The target was the cell shape determination protein CcmA from the Parcubacteria group, or possibly one domain of it. The site combined a face of β-strands, neighbouring loops and the C-terminal tail, and the binder was an antibody Fv. None of the designs described here was made or assayed, so their structures and binding effects are all predictions.

Target sequence: MFKKEGGVDDVETIIGPSVQVEGDFVAAGDVIIEGMVSGTIKTEKNLKVGEGAKIFASVTAANALIAGEVQGNVKIKENLELTSTAKIFGDVKTKILTIVSGATLQGKCQAGEERKSKPEKISDSEKSKNKERVKEILDEIPGRVQ

Starting design: VH: QVQLQESGPGLVKPSETLSLTCTVSGFVVKLTAHHWVRQAPGKGLEWLGVIDSRGRTDYNTPFTSRLTISVDTSKNQFSLKLSSVTAADTAVYYCARQLEGALYHWGQGTLVTVSS VL: EIVLTQSPDFQSVTPKEKVTITCRASQSVSNYLHWYQQKPDQSPKLLIKHASTLQSGIPSRFSGSGSGTDFTLTINSLEAEDAATYYCQQVYSLPYTFGQGTKLEIK

This is the structural model for those sequences.
């Protein structure tokens, strides 16, 4: 009987776009969310929040790429990147923050390695003018044969 | 703040394998799709292939038998191997990071010359 | 394979003039069409994604339009720094393809 020895910490978890999860979600590996989650989300590794995803939860991860909506606090150990479609309603804490123009961040933001600092607020009025065009996407590589 | 840097030999002999590495800094390589694009001297851009965040690859038609794109998450790198090269493979090779469906971040490019 | 044909291949332009570059696809690519600028000895730089979305840090004199098979990149009031080669790219269907490029020079 062959078993993979000791390699459980990189298990990829995918929550699909039609899935709704309620409760405390704790994972040791990478997590990809394309659907709806409420409660809490915690991973020791990386988090990707897809453009159509809606998260009503506190979020903790080592690194995160967020393209969807998060209503809750976001605590990222190292790198957080918000794409132009990202919408975060809550407080953000991370070491490194990258924001693509068009993202919404409404709440306190603390980014840095050493001391607590209070980042300047991001204006909601500028972000609210960047309405997303209706797109049929969610395929990371469009045109791939199934 | 995300930066990409190509590295590898600048000179490769015909029939051998061209091998390049792209080092990604400022974000983890695993969460986005990454592409290789080349440009022969004085010519236009040619798309070579992509590796997505799940490790799946797609290659341009002329390269399907010769091209391998891979990721090393422990080193935060992705790589290109092109086998059986000829003088026609002389080009500047760019690595690129996909964000929101487009090639948002590019390396500076590295010239690879295929010559005896 | 989707072929992108750009027009013109080359254009010498007086500063402050309006420049129009076209990209025509051999079949529909919806709005899955991007524009890149490449200055001599530099990497390409994304200007416009999805036909019309201007990227952060790109001057507002650049704009894109079109859908389907016919796309246009417009530079309203050319500046000397805009001398470059411009490429369109489709990402509608694999393999992804670039246009042959349009080189702009300043008179």
């Amino acid at each position: 009987m062959f078993k993979k020895e000791g390699g459980v910490d990189d298990v990829e978890t995918i929550i699909g776009p039609s899935v709704q999860v309620e409760g405390d979600f704790v994972a040791a590996g990478d997590v990809i969310i394309e659907g709806m989650v409420s409660g809490t989300i915690k991973t020791e590794k990386n988090l990707k929040v897809g453009e159509g995803a809606k998260i009503f939860a506190s979020v903790t991860a080592a690194n995160a790429l967020i393209a969807g909506e998060v209503q809750g606090n976001v605590k990222i150990k190292e790198n957080l990147e918000l794409t132009s479609t990202a919408k975060i309603f809550g407080d953000v804490k991370t070491k490194i923050l990258t924001i693509v123009s068009g993202a919404t961040l409404q709440g306190k933001c603390q980014a840095g390695e050493e001391r607590k600092s209070k980042p300047e607020k991001i204006s909601d009025s500028e972000k609210s003018k960047n309405k997303e065009r209706v797109k049929e996407i969610l395929d990371e590589i469009p045109g791939r044969v199934q | 703040q995300v930066q990409l840097q190509e590295s590898g030999p600048g000179l490769v002999k015909p029939s051998e394998t061209l091998s390049l590495t792209c080092t990604v800094s400022g974000f983890v390589v695993k969460l986005t799709a990454h592409h290789w694009v080349r440009q022969a001297p004085g010519k236009g851009l040619e798309w070579l292939g992509v590796i997505d965040s799940r490790g799946r690859t797609d290659y341009n038609t002329p390269f399907t038998s010769r091209l391998t794109i891979s990721v090393d998450t422990s080193k935060n790198q992705f790589s290109l191997k092109l086998s059986s090269v000829t003088a026609a493979d002389t080009a500047v090779y760019y690595c690129a990071r996909q964000l929101e469906g487009a090639l948002y971040h590019w390396g500076q490019g590295t010239l690879v010359t295929v010559s005896s | 394979e989707i072929v992108l044909t750009q027009s013109p291949d080359f254009q010498s332009v007086t500063p402050k003039e309006k420049v129009t570059i076209t990209c025509r696809a051999s079949q529909s690519v919806s709005n899955y069409l991007h524009w890149y600028q490449q200055k001599p000895d530099q990497s390409p730089k994304l200007l416009i994604k999805h036909a019309s979305t201007l990227q952060s840090g790109i001057p507002s004199r650049f704009s894109g339009s079109g859908s389907g098979t016919d796309f246009t990149l417009t530079i309203n009031s050319l500046e000397a720094e805009d001398a470059a080669t411009y490429y369109c790219q489709q990402v509608y269907s694999l393999p992804y393809t670039f246009g042959q490029g349009t080189k702009l020079e300043i008179k």

Residues are numbered sequentially along each chain, not by an antibody scheme. Binder residues carry the prefix VH or VL, and unprefixed residues belong to the target.

At the start, VH F27 and VH L31 lay on the strands around A64, flanked by salt bridges from VH K30 to D30 and from VH R97 to E81. VH E100 hydrogen-bonded to T83 and S84, while both chains held the tail from E140 to R144. Each round was compared with the reference, meaning the best design up to that point.

Round 1 combined VH S53Y with VL Y92N, and predicted affinity was far lower. VH S53 had hydrogen-bonded to E140 through both backbone and side chain, whereas VL Y92 had only grazed P142 and G143. A bulky ring may have disturbed the serine's close fit, but the variant could not be placed reliably, leaving its contacts unknown. The starting design remained the reference.

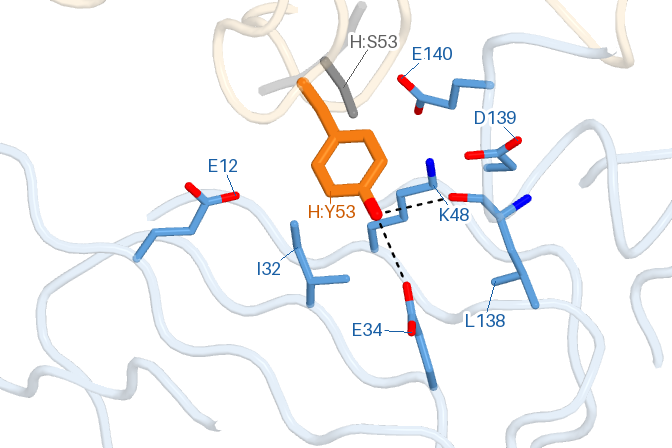
VH S53Y is shown near I32, E34, K48 and E140, with the old side chain gray, the new one orange and target residues blue. In every panel, a dashed line is a polar contact in that particular model; the text counts only contacts that most of the models share.

Round 2 tried VH S53Y alone, which was predicted to be severely damaging. Again no trustworthy binding geometry emerged. The tyrosine was therefore enough to upset the starting design, possibly by giving up the serine's bonds to E140 without settling elsewhere. It was not kept.

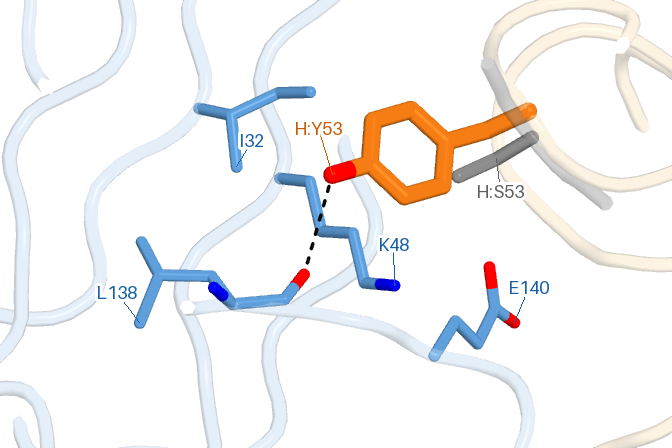
VH S53Y is shown with I32, K48, L138 and E140.

In round 3, VH T32K/V50L/S53R gave much lower predicted affinity. VH T32 had brushed L65 and E140, VH V50 had rested on I141, and VH S53 had bonded to E140. Two positive side chains near a glutamate might look attractive, but all three replacements were larger and may have crowded the tail. The modelled complex was too uncertain to confirm this, and the set was dropped.

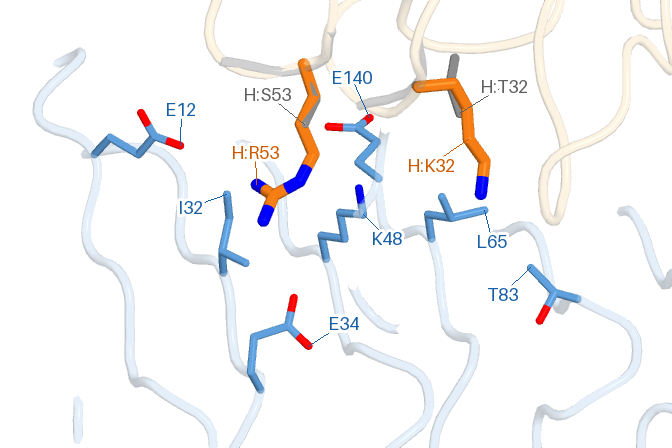
VH T32K/S53R, overlaid on the earlier design's pose, appears among E34, K48, L65 and E140.

Round 4, VH D58W/G101H, was predicted to be damaging. VH W58 exchanged a salt bridge with R144 for packing against I141 and R144. VH H101, replacing a glycine with no stable contact, bonded to the backbone of D139 and touched P142. Elsewhere, however, VH F27 lost its hold on A64, L65 and N79. New contacts on the tail seemed to have come at the expense of the strands, and the reference stayed unchanged.

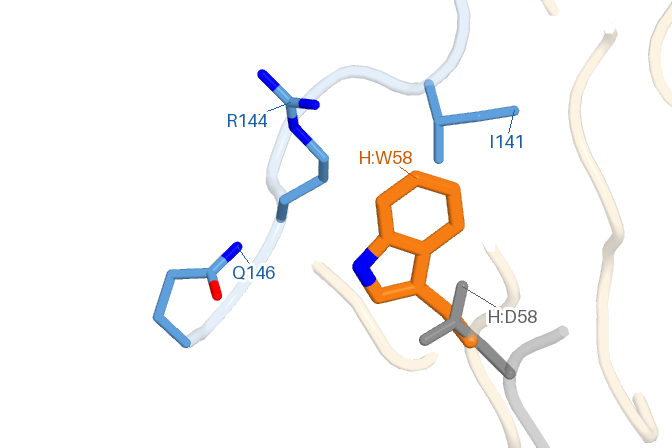
VH D58W is shown beside I141, R144 and Q146.

With VH S53Y/E100D in round 5, predicted affinity was higher. In place of the serine's bonds to E140, VH Y53 lay against I32 and K48 and hydrogen-bonded to E34, a good use of a nonpolar ring with a polar tip. The shorter VH D100 released T83 but kept its bonds to S84. VH L31 also gained a backbone hydrogen bond to K48, and VH D52 no longer sat close to the like charge of E140.

Because the tyrosine alone had been predicted to be damaging, its effect evidently depended on context. Perhaps the shorter acid let the antibody settle where the ring could fit, although VH E100D was never tried alone. Both mutations entered the reference.

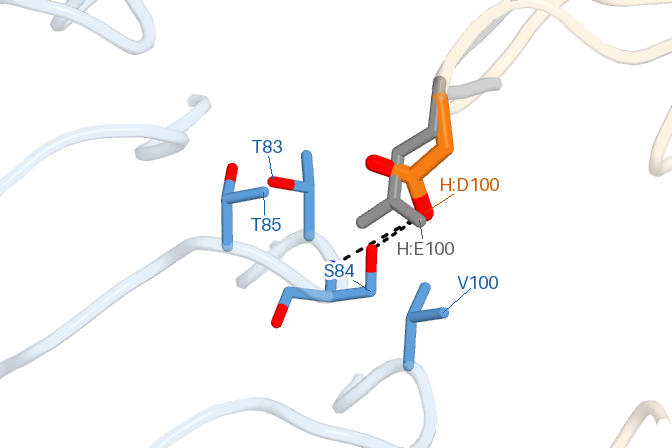
VH E100D is shown with T83, S84, T85 and V100.

Round 6 tested VL Y92N, which was predicted to be tolerated, with essentially no change. Neither the tyrosine nor the asparagine made a lasting target contact in this setting, so there was apparently little to lose or gain. The reference kept its tyrosine.

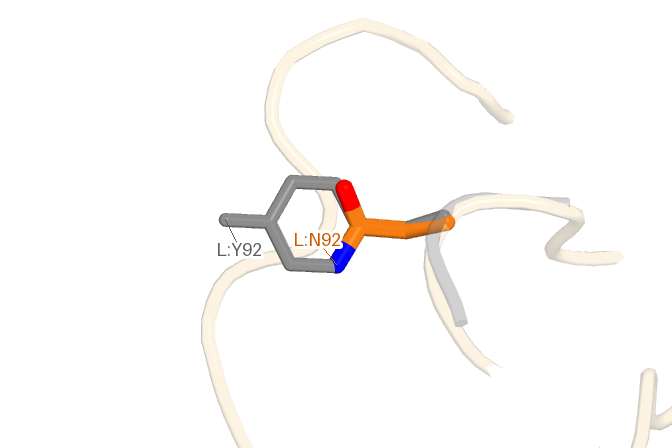
VL Y92N is shown with the old binder overlaid on the new pose and no target residue near enough to draw.

Round 7 introduced VH G101H alone, and it was predicted to be advantageous. Where glycine had offered no persistent contact, histidine hydrogen-bonded to the backbone of E140 and packed against E140 and P142. These gains plausibly outweighed the loss of contact between VH L99 and T83. The mutation was carried forward. Round 4 had also included it, but alongside VH D58W and in a different background, either of which could explain the contrast.

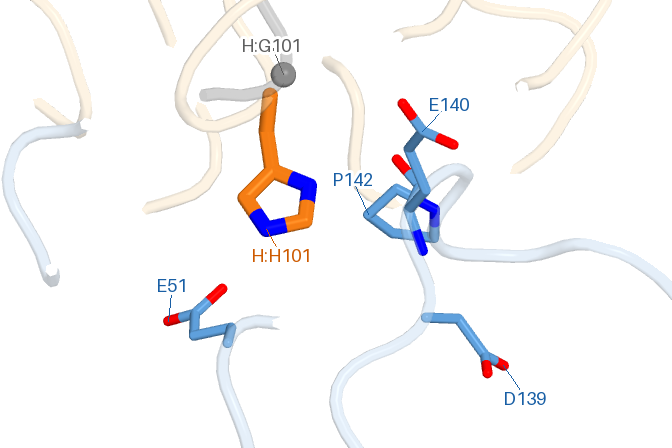
VH G101H is shown among E51, D139, E140 and P142.

Predicted affinity was far lower for VH F27Y/K30D/D100P in round 8. In the reference, VH F27 covered A64, L65, N79 and E81, VH K30 paired with E12 and D30, and VH D100 bonded to S84. An aspartate facing two acids would be expected to repel them, proline cannot reproduce a carboxylate's hydrogen bonds, and tyrosine adds a hydroxyl that needs a partner. With no dependable structure, the blame could not be divided, and all three were discarded.

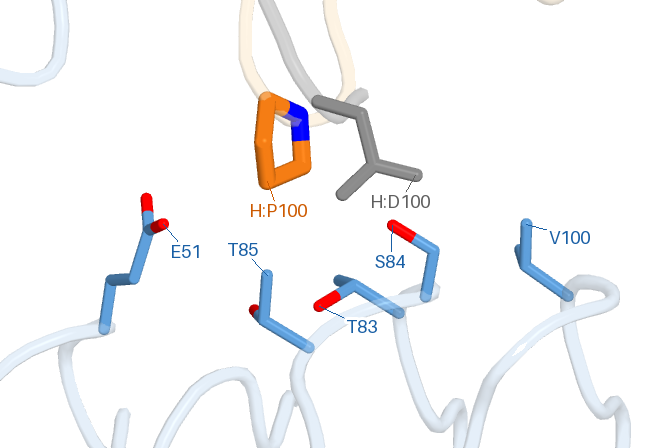
VH D100P, overlaid on the earlier design's pose, appears near T83, S84 and T85.

In round 9, VH F27K/Q98N was predicted to be strongly damaging. Lysine removed the aromatic ring from the partly nonpolar patch at A64 and L65. Asparagine, one carbon shorter than glutamine, may have been unable to reach the E140 backbone as VH Q98 had. Both explanations remained conjecture because the variant's placement was uncertain, and neither mutation was kept.

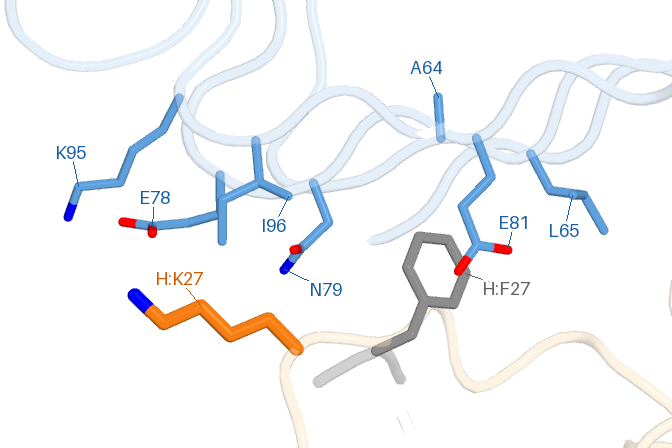
VH F27K is shown with A64, L65, N79 and E81.

Round 10 made the single mutation VH G55S, and predicted affinity was lower. Neither residue touched the target consistently, so direct contacts did not explain the result, although VL Y96 lost its packing against P142. Glycine allows backbone angles that other residues resist, and this CDR-H2 loop may have relied on that freedom. The glycine stayed.

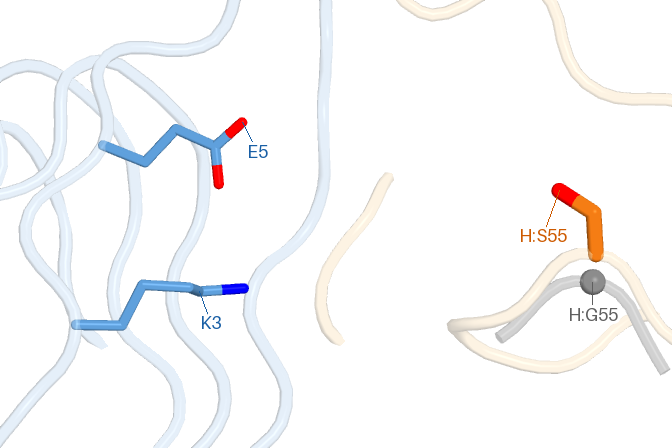
VH G55S is shown with K3 and E5.

Round 11 paired VH H101Y with VL V91F, a combination predicted to be damaging. VH Y101 still lay against E140 and P142 but lacked the histidine's hydrogen bond to the E140 backbone. VL F91 pressed on P142, which the valine had scarcely reached, while VL Y96 lost its packing there. The larger rings may thus have replaced one contact with another while sacrificing a polar bond. The reference was retained.

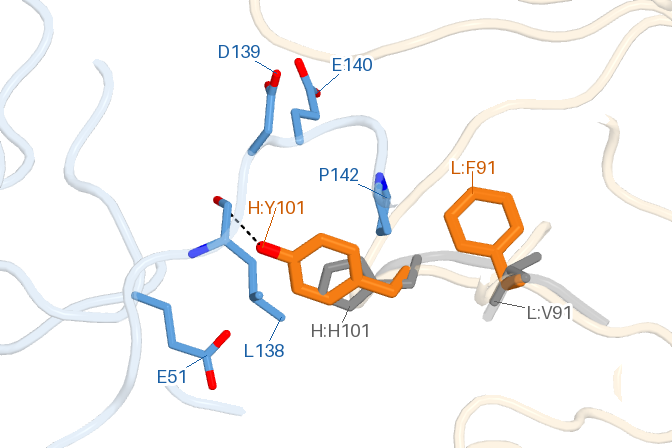
VH H101Y and VL V91F are shown around D139, E140 and P142.

For round 12, VH Y53S/D100E with VL Y96F, predicted affinity was much lower. The VH mutations undid round 5, removing the ring that contacted I32, E34 and K48 and lengthening the acid at S84. VL Y96 had packed against I141 and P142 and bonded to the P142 backbone, which phenylalanine, lacking the hydroxyl, cannot do. The variant had no reliable binding mode. Since the starting design had accommodated both VH residues, the missing hydroxyl was a reasonable suspect, though it was never isolated. None of the three was adopted.

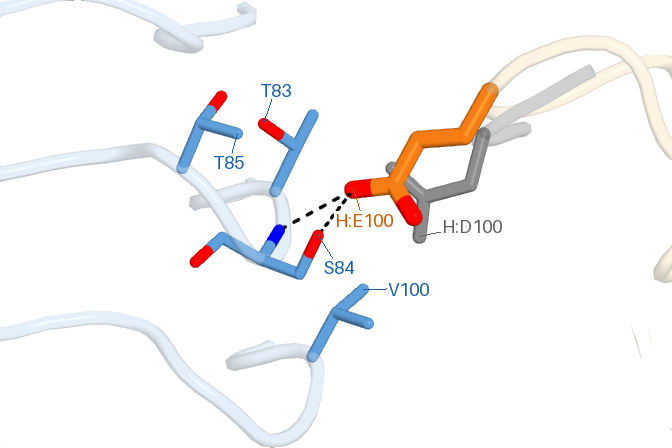
VH D100E is shown beside T83, S84, T85 and V100.

VH T57K/L99N, in round 13, was predicted to be highly damaging. VH T57 had only skimmed R144, and VH L99 had leaned on E81. Lysine might have been repelled by the arginine, and asparagine might have weakened the packing of CDR-H3 against the strands, but the complex was too poorly defined to tell. Both were set aside.

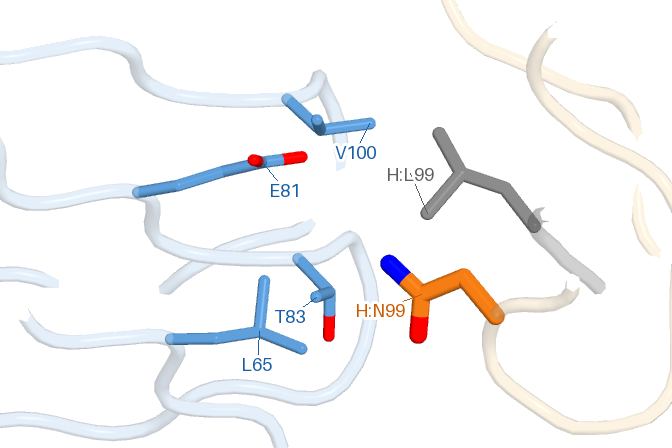
VH L99N is shown with L65, E81, T83 and V100.

Round 14 brought together VH D58W and VL Y92N/L94F, and predicted affinity was higher. The binding pose shifted. VH W58 gave up the aspartate's salt bridge with R144 and packed against V145. VL F94 covered G143 and V145, where leucine had met I141, G143 and R144. VL N92 hydrogen-bonded to R144, replacing the tyrosine's faint contact with P142 and G143. VH H101 gained a bond to E51, while VH T32 and VH A33 let go of E140.

Two aromatic rings against the nonpolar V145 offered a plausible explanation, but no single mutation could be credited, particularly as VL Y92N alone had changed little and VH D58W had belonged to a losing pair. All three were carried forward.

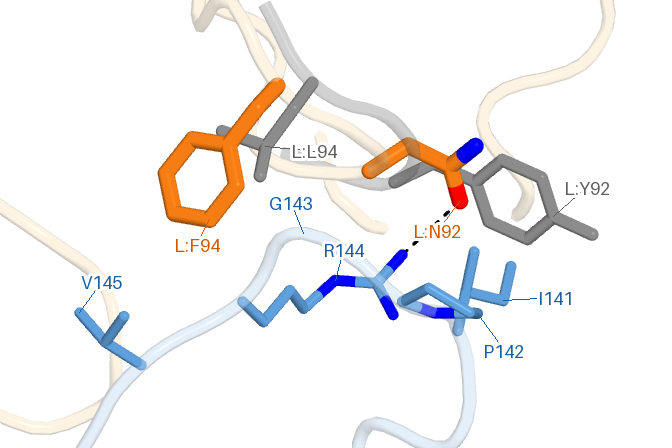
VL Y92N/L94F is shown along I141, P142, G143, R144 and V145.

The round 14 design was the best overall, with far higher predicted affinity than the start and a confidently modelled interface. It carried VH S53Y/D58W/E100D/G101H and VL Y92N/L94F.

Final design: VH: QVQLQESGPGLVKPSETLSLTCTVSGFVVKLTAHHWVRQAPGKGLEWLGVIDYRGRTWYNTPFTSRLTISVDTSKNQFSLKLSSVTAADTAVYYCARQLDHALYHWGQGTLVTVSS VL: EIVLTQSPDFQSVTPKEKVTITCRASQSVSNYLHWYQQKPDQSPKLLIKHASTLQSGIPSRFSGSGSGTDFTLTINSLEAEDAATYYCQQVNSFPYTFGQGTKLEIK

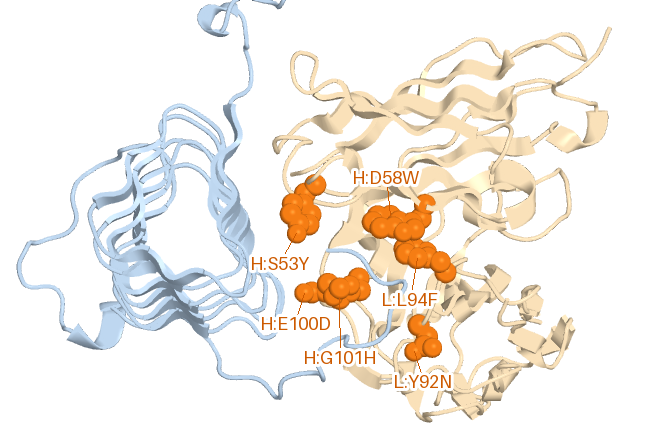
The whole final complex is shown with the target pale blue, the binder pale orange and side chains that differ from the start as orange spheres.

Taken together, the predictions favored a binder that held the strands and the tail at once. On the strands, that meant nonpolar side chains at VH F27 and VH L31 over the L65 patch, with positive charges at VH K30 and VH R97 facing E12 and E81. A tyrosine at VH 53 suited I32, E34 and K48, but was favored only alongside the short acid VH D100 at S84. On the tail, the preferred design set aromatic rings at VH 58 and VL 94 against V145 and an asparagine at VL 92 beside R144. VH Q98, VH H101 and VL Y96 supplied hydrogen bonds to the tail's backbone.

The predictions argued against replacing VH G55 with serine or adding VH Y53 while VH E100 remained. Less certainly, because those mutations came in groups, they also disfavored putting an acid at VH 30, placing charged or polar residues at VH 27 and VH 99, removing groups that bonded to the target's backbone, and gaining tail contacts at the cost of packing on the strands.